The target is the growth inhibitor PemK from an unclassified Devosia.

Target sequence, which may be one domain of the protein: MKRGDIVTTAMQGDYGKPRPALIVQSDTFGETDSVMLLLITSTLERASLLRVDMAPSAANGLRKPSQVQIDRLMTTRRERIGPVVGTAGEQVMTEIDRQLLSFLSLEL

Starting nanobody, numbered sequentially along the chain: QVQLQESGGGLVQAGGSLRLSCAASGRTSDLLLMGWFRKAPGKEREFVAAILFLSGKIYYADSVKGRFAFSRDNAKNTVYLQMNSLKPEDTAVYYCVASYMEPDDEDLSQIRRYWGQGTQVTVSS

Predicted starting complex, target first:
Amino acid sequence: MKRGDIVTTAMQGDYGKPRPALIVQSDTFGETDSVMLLLITSTLERASLLRVDMAPSAANGLRKPSQVQIDRLMTTRRERIGPVVGTAGEQVMTEIDRQLLSFLSLEL
Amino acid sequence: QVQLQESGGGLVQAGGSLRLSCAASGRTSDLLLMGWFRKAPGKEREFVAAILFLSGKIYYADSVKGRFAFSRDNAKNTVYLQMNSLKPEDTAVYYCVASYMEPDDEDLSQIRRYWGQGTQVTVSS
Repeated sequence: MKRGDIVTTAMQGDYGKPRPALIVQSDTFGETDSVMLLLITSTLERASLLRVDMAPSAANGLRKPSQVQIDRLMTTRRERIGPVVGTAGEQVMTEIDRQLLSFLSLEL
Repeated sequence: QVQLQESGGGLVQAGGSLRLSCAASGRTSDLLLMGWFRKAPGKEREFVAAILFLSGKIYYADSVKGRFAFSRDNAKNTVYLQMNSLKPEDTAVYYCVASYMEPDDEDLSQIRRYWGQGTQVTVSS
């Protein structure tokens, strides 16, 4: 698995339901047992600066219109990551980077 | 807690160069972004340059592209901004910013943002 992969994961405290997530960690963080990811939801929110739209496609493996949640950055153990179901693609990853840059550098 | 120490500002004539540095101390694991913003009198604070550690990519504001070069130390706790071909409109207080993820809370991870005290850059014509 690598940055840009869409995976399923079972989060701690969740009802055990697998959730789609986007791998965002590059190897600049070094070798770790955990991976950073952003959660993906099909509960859509309009006009949000913290959401990046993803239309379903064969390449990304999503079945419904979905959004990447920029503010749901999480670390999970590699063994809790399910199979890779697709990839987000370069255009989405470029937009993810722009939204993360803005979000991480905001003065709040 | 992260503490940021800027240095390298000063007075320089137009066309000159300065090199800013920002050293991060304290807890620096899970550092997600380091970068620079600037504030000139009568203007809003504006983005200058940053590295997004998640992607490893460096980003620049259009106004400084080609003149400023962002880099980091091999020790990974210090970033630099080499400012060349300086113009009077580059005059501002330059602030270092760092963002990191707070680990290991029973709630969701939280993003913490820290700002340096700022260093004055003045470019005379």

Every structure and binding effect described here is a computational prediction, not a measurement.

Once L31Y, L32G, L54Y and S99D are introduced, the predicted interaction with the target weakens sharply, and no reliable pose emerges. In the starting template, the binder's Leu32 and Leu54 share the target's Met36 and Leu73, while Ser99 hydrogen-bonds to the backbone of target Leu104. Glycine removes a hydrophobic side chain, and aspartate may be repelled by a backbone carbonyl, but the four effects can't be separated.

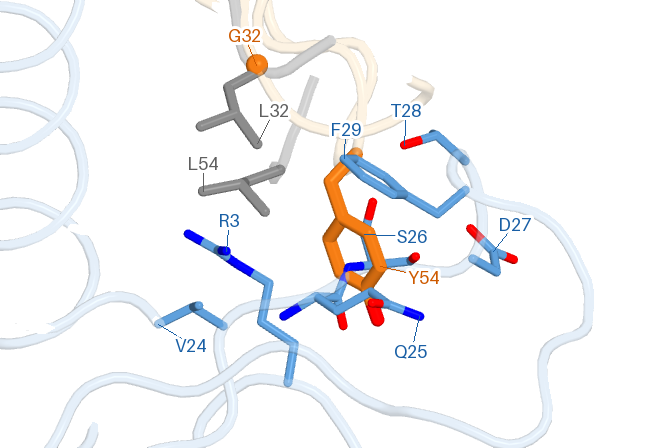
L54Y and L32G laid onto the template's pose near target Arg3 and Val24 to Phe29, with old side chains gray, new ones orange and target residues blue. The close-ups each come from a single predicted structure, whose polar contacts are dashed; the discussion ignores those that don't recur across predictions.

For the S109H variant, we'd expect binding on par with the template's. Ser109, in the binder's CDR3 loop, has no steady contact, whereas histidine reaches the target's Met74. That extra packing brings no clear gain, so the template stays.

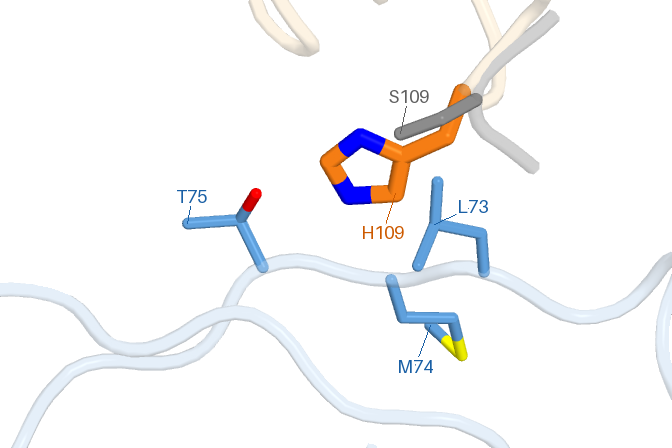
S109H beside target Leu73, Met74 and Thr75.

When F53L is introduced, the modelled complex is about as tight as before. This CDR2 position rests against the target's Phe29 with either side chain, suggesting that an aromatic ring isn't required. The template is unchanged.

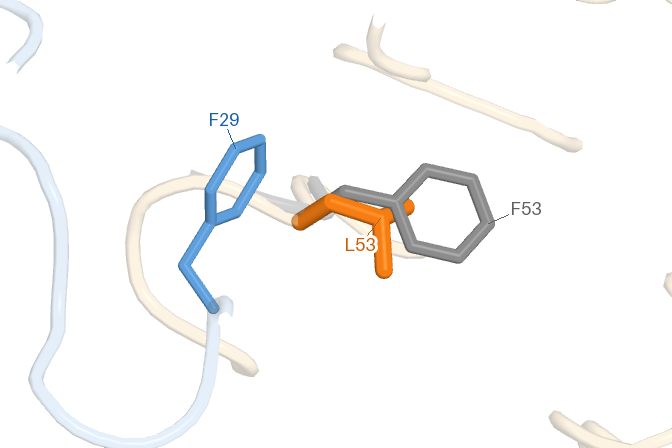
F53L beside target Phe29.

With A50Y, F53L, S99R and L108D together, the predicted interaction weakens greatly, leaving no dependable pose. The binder's Ala50 only grazes target Leu101, Ser99 sits against target Leu104, and Leu108 leans on target Arg72. Since F53L is tolerated alone, suspicion falls on the others. Tyrosine and arginine may be too large for the spaces they inherit.

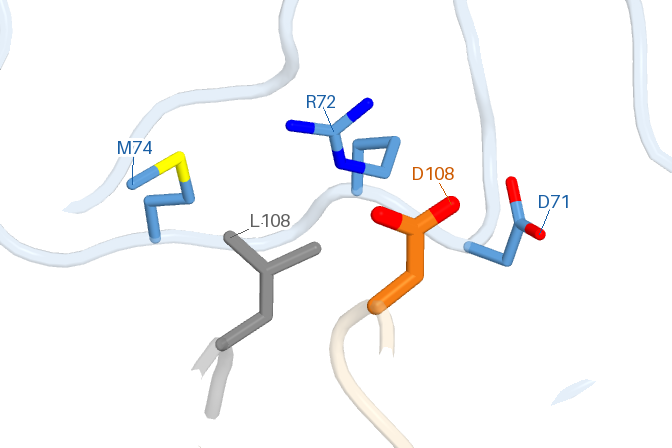
L108D laid onto the template's pose near target Asp71, Arg72 and Met74.

For the L54D variant, we'd expect much weaker binding than the template's, and the model finds no convincing pose. The binder's Leu54, in CDR2, nestles against the target's Val24, Met36 and Leu73 while its backbone hydrogen-bonds to Arg3 and Ser26. Aspartate probably pays heavily to shed water in this greasy spot, even with an arginine nearby.

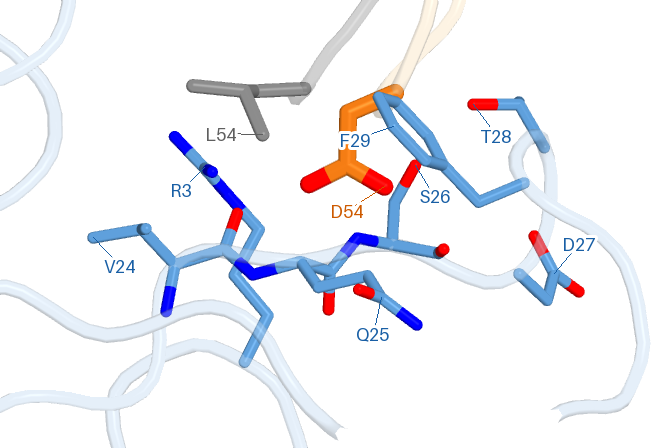
L54D laid onto the template's pose near target Arg3 and Val24 to Phe29.

When M101Q is introduced, the predicted complex is weaker. The binder's Met101, in CDR3, lies against target Met36 and Leu73. Glutamine is similar in length but polar, and it trades that packing for a hydrogen bond to target Thr75. The bond apparently doesn't repay the lost hydrophobic contact.

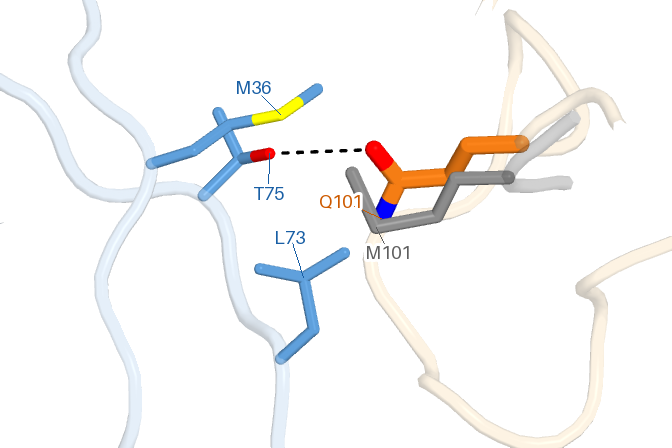
M101Q among target Met36, Leu73 and Thr75.

Once Y59K is introduced, the modelled interaction weakens. The binder's Tyr59, in CDR2, hydrogen-bonds to Asp97 and covers Leu101 on a target helix. Lysine keeps the Leu101 contact but loses the bond, and forms no salt bridge in its place. A flexible chain may also cover leucine less well than a flat ring does.

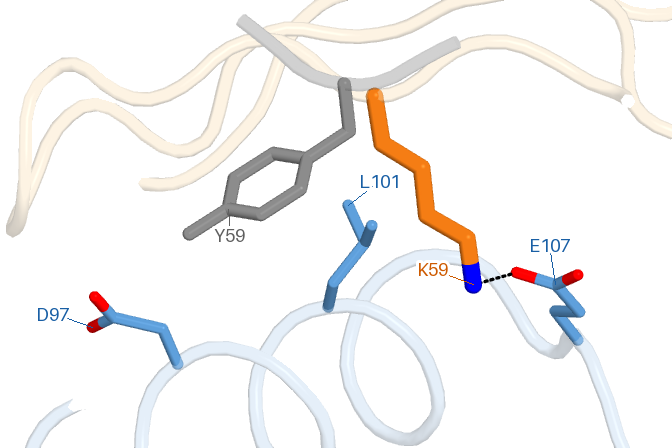
Y59K with target Asp97, Leu101 and Glu107.

For the variant with L31E, L32F, L33A and S109D, we'd expect far weaker binding, and no trustworthy pose appears. Binder positions 31 and 109 have no steady contacts in the template, but Leu32 touches target Met36, Leu73 and Leu104, and Leu33 touches Leu101, Leu104 and Ser105. Enlarging one CDR1 leucine while shrinking its neighbour plausibly spoils the fit, though the added charges could contribute.

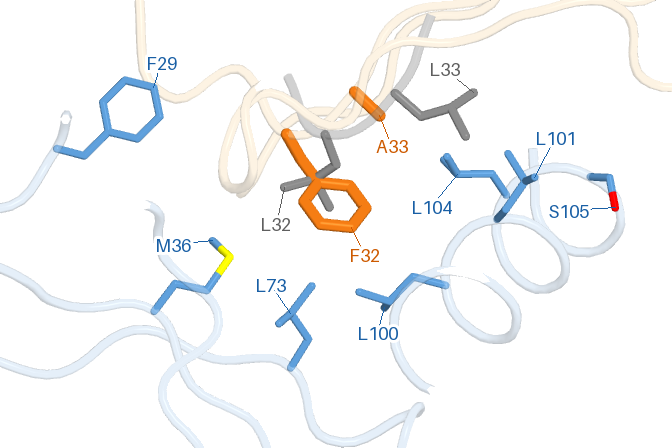
L32F and L33A with target residues including Met36, Leu73, Leu101 and Leu104.

When S55I is introduced, the predicted complex is weaker. The binder's Ser55, in CDR2, only brushes the target's Arg3, Ser26 and Asp97. Isoleucine presses on Arg3 and Asp97, while the binder's Leu52 loses its own contact with Asp97. A branched hydrocarbon may be a poor neighbour for these charged groups, and may crowd the loop.

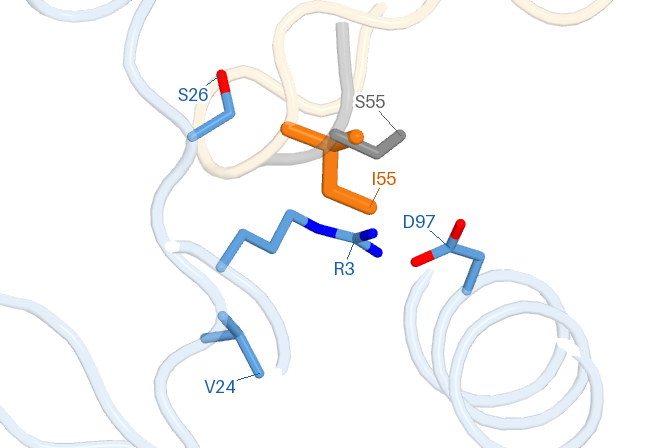
S55I near target Arg3, Val24, Ser26 and Asp97.

Once D30Y, F53L, G56E and S109H are introduced, the predicted interaction strengthens, and this variant becomes the template. In CDR1, Asp30 scarcely reaches target Met36, whereas Tyr30 lies against both Met36 and Thr75. In CDR2, Glu56 packs against and hydrogen-bonds to target Ser26 and Thr28, where glycine offered nothing, although Leu53 now only skims Phe29. His109 touches target Met74 and hydrogen-bonds to Thr75.

F53L and S109H each made little difference alone. That points toward Tyr30, Glu56 or cooperation among the mutations, without singling out any one.

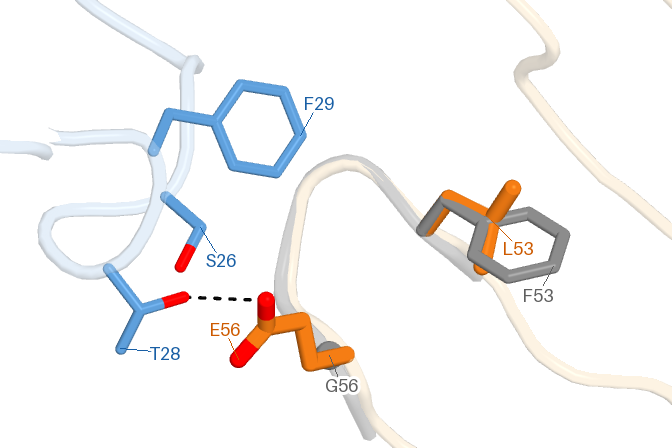
G56E and F53L beside target Ser26, Thr28 and Phe29.

For the L108E variant, we'd expect binding on par with the new template's. The binder's Leu108 now only grazes target Arg72, Leu73 and Met74, and glutamate just brushes Leu73, with no salt bridge to Arg72. So marginal a position seems able to accept a charge. Leucine is retained.

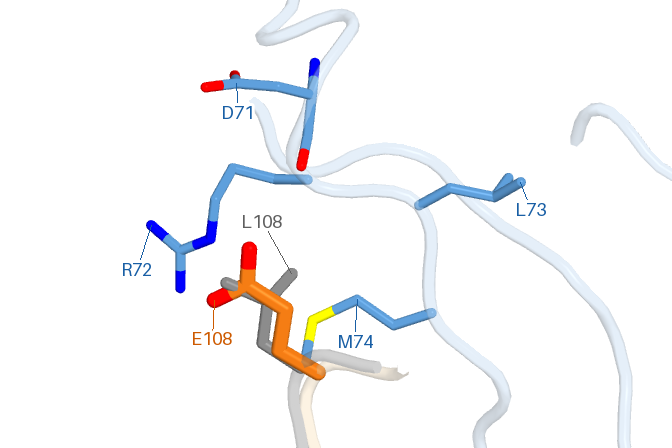
L108E near target Asp71, Arg72, Leu73 and Met74.

When L54Y is introduced alone, the modelled complex is weaker. Tyrosine keeps the target's Val24, Met36 and the backbone bond to Ser26, and gains Leu100 and a hydrogen bond to Asp97, but gives up Leu73 and the bond to Arg3. Elsewhere, binder Tyr30 loses target Met36, Glu56 loses its bond to Ser26, and Lys57 sits near the like-charged Arg3. The larger ring appears to unsettle a site that leucine fits well.

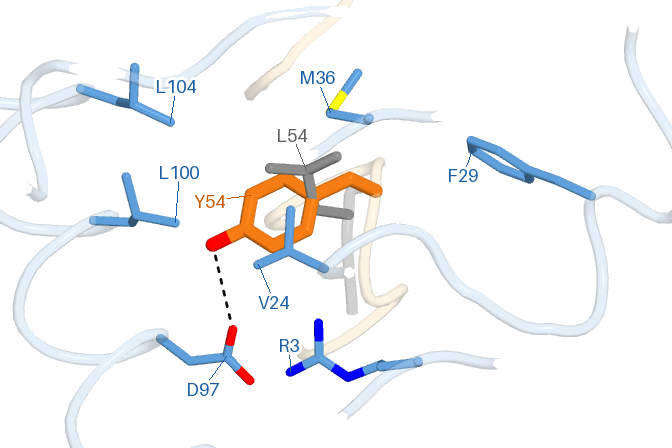
L54Y among target residues including Arg3, Val24, Met36, Asp97 and Leu100.

Once L32Y, S55Y, K57N and M101Y are introduced, the predicted interaction weakens drastically, with no credible pose. Tyrosines replace the binder's Leu32 and Met101, which both cover target Met36 and Leu73, and the small Ser55 beside target Arg3. Asparagine also cannot reproduce Lys57's salt bridge to target Asp97. Crowding and lost charge pairing are both plausible causes.

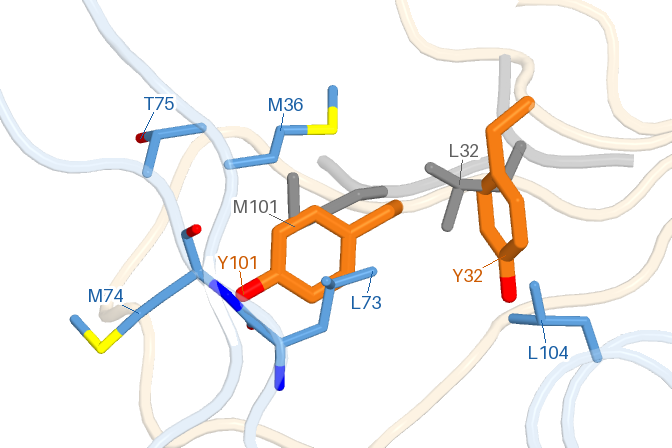
L32Y and M101Y laid onto the template's pose near target Met36, Leu73 to Thr75 and Leu104.

For the variant with Y30P, L52M, D107E and L108T, we'd expect much weaker binding than the template's. Pro30 keeps target Met36 but loses Thr75, and Met52 exchanges target Asp97 for Leu101 and Leu104 while keeping Leu100. The binder's Glu107 settles against target Gln12, Thr108 makes no steady contact, and binder Leu33 loses target Ser105. These modest shifts don't readily explain so large a drop, though proline might distort CDR1.

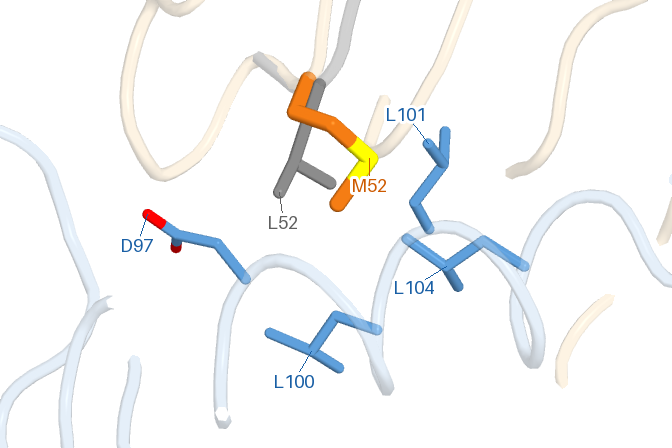
L52M beside target Asp97, Leu100, Leu101 and Leu104.

When M101L, E106D, L108E and R112Y are introduced, the predicted complex is far weaker and has no reliable pose. Binder Glu106 and Arg112 make no steady target contacts, and L108E is tolerated alone. Branched leucine may fit Met101's place against target Met36 and Leu73 poorly, but the other mutations could also alter the shape of CDR3.

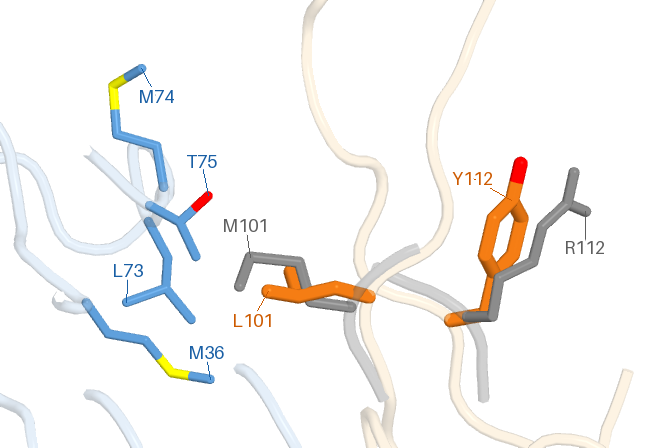
M101L and R112Y laid onto the template's pose, with target Met36 and Leu73 to Thr75.

Once P103V is introduced, the predicted interaction strengthens, and the mutation joins the template. The binder's Pro103, in CDR3, has no steady contact, and valine only brushes target Thr75, which hardly accounts for the gain. Removing proline's backbone constraint may let the loop settle better. In this template, nearby Met101 spans target Met36, Leu73, Met74 and Thr75.

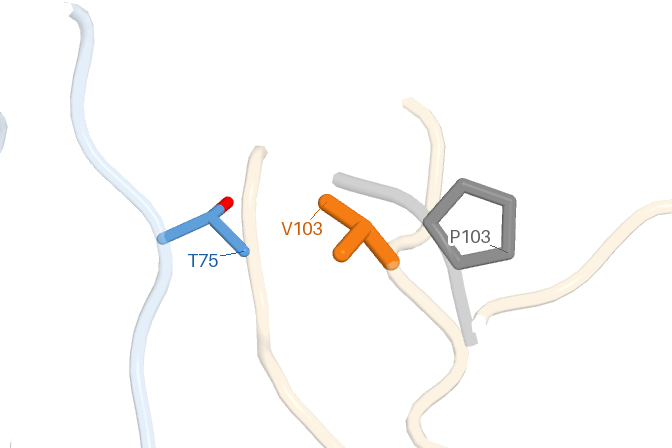
P103V near target Thr75.

For the variant with Y30N, E56G, M101L and H109Q, we'd expect weaker binding than the template's. Asn30 keeps target Met36 but loses Thr75, and Gly56 abandons target Ser26 and Thr28. Leu101 in the binder holds target Met74 and Thr75 but no longer reaches Met36 or Leu73. Gln109 retains Met74 and the bond to Thr75's backbone, but drops the bond to its side chain. Every mutated position gives something up, so the cost may be shared.

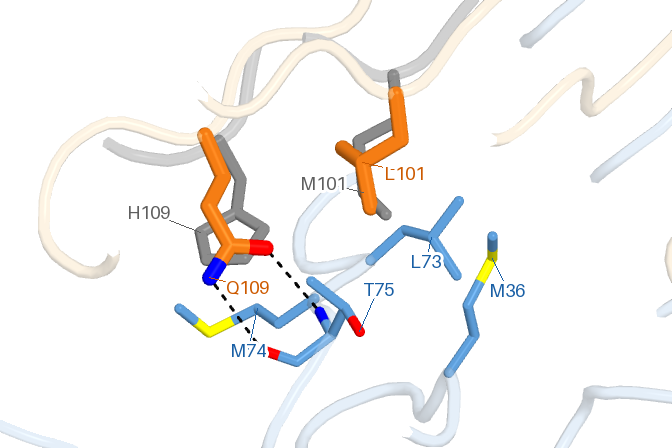
M101L and H109Q beside target Met36, Leu73, Met74 and Thr75.

When Y30N, E56G, D104P and H109S are introduced, the modelled complex is weaker. Binder positions 30 and 56 lose their steady contacts, and position 104 has none before or after. Ser109 hydrogen-bonds to the backbone of target Leu73 in place of histidine's hold on Met74 and Thr75. Binder Leu53 regains target Phe29, but this apparently can't offset the losses.

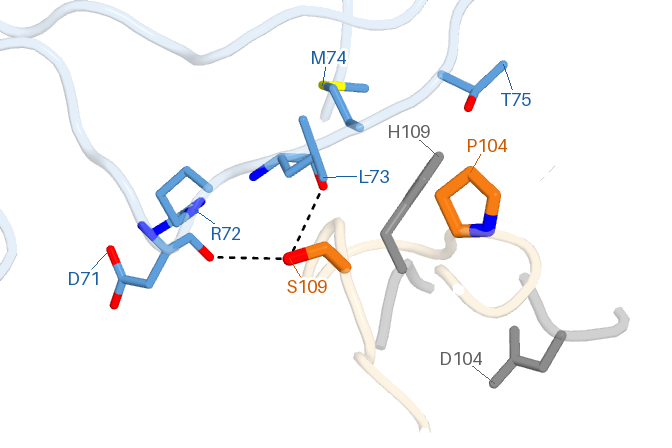
H109S and D104P with target Asp71 to Thr75.

Once E56T, V97Y, S99V and H109F are introduced, the predicted interaction weakens. The shorter Thr56 scarcely reaches target Ser26 and Thr28. Val99 packs against target Leu104 but lacks serine's bond to its backbone, while the binder's Tyr97 makes such a bond where valine had no contact. Phe109 covers target Met74 and Thr75 without histidine's hydrogen bonds, and binder Met101 loses target Met36. Swapping well-placed polar groups for plain packing is a plausible cause.

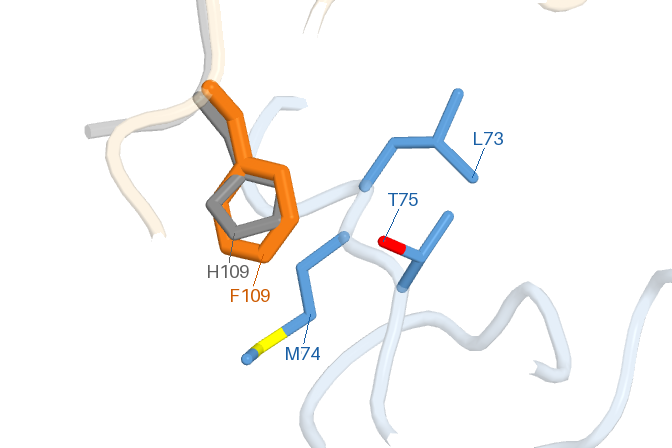
H109F beside target Leu73, Met74 and Thr75.

The best design overall carries D30Y, F53L, G56E, P103V and S109H. It is predicted to bind far better than the starting nanobody, with moderate confidence in the modelled interface.

Final sequence: QVQLQESGGGLVQAGGSLRLSCAASGRTSYLLLMGWFRKAPGKEREFVAAILLLSEKIYYADSVKGRFAFSRDNAKNTVYLQMNSLKPEDTAVYYCVASYMEVDDEDLHQIRRYWGQGTQVTVSS

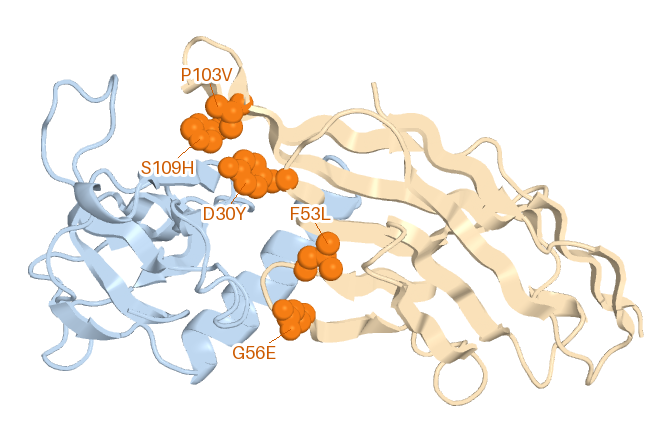
The final complex, with the target pale blue, the binder pale orange and side chains that differ from the start as orange spheres.

The predictions favor a binder that covers the target's hydrophobic patch around Val24, Met36, Leu73 and Leu104 with well-fitted nonpolar side chains. The best evidence is for leucine at binder position 54 and methionine at 101. Leu32, Leu33, Leu52 and Ile111 extend this coverage along the target's helix, and Tyr59 covers its Leu101.

Around that core, the favored design places polar groups against specific partners: Lys57 with target Asp97, Glu56 with Ser26 and Thr28, His109 with Thr75, and Ser99 and Arg113 with the backbone at the helix's end. Tyr30 adds a ring across target Met36 and Thr75, although its share of the gain, like those of Glu56 and His109, is not isolated. Valine is preferred to proline at binder position 103, while positions 53 and 108 have some latitude.

The predictions argue against a charge or a bulky ring at binder position 54, glutamine at 101, lysine at 59 and isoleucine at 55. They also discourage resizing several core side chains at once. On this target, a new contact seems to offer little if it displaces one that already fits.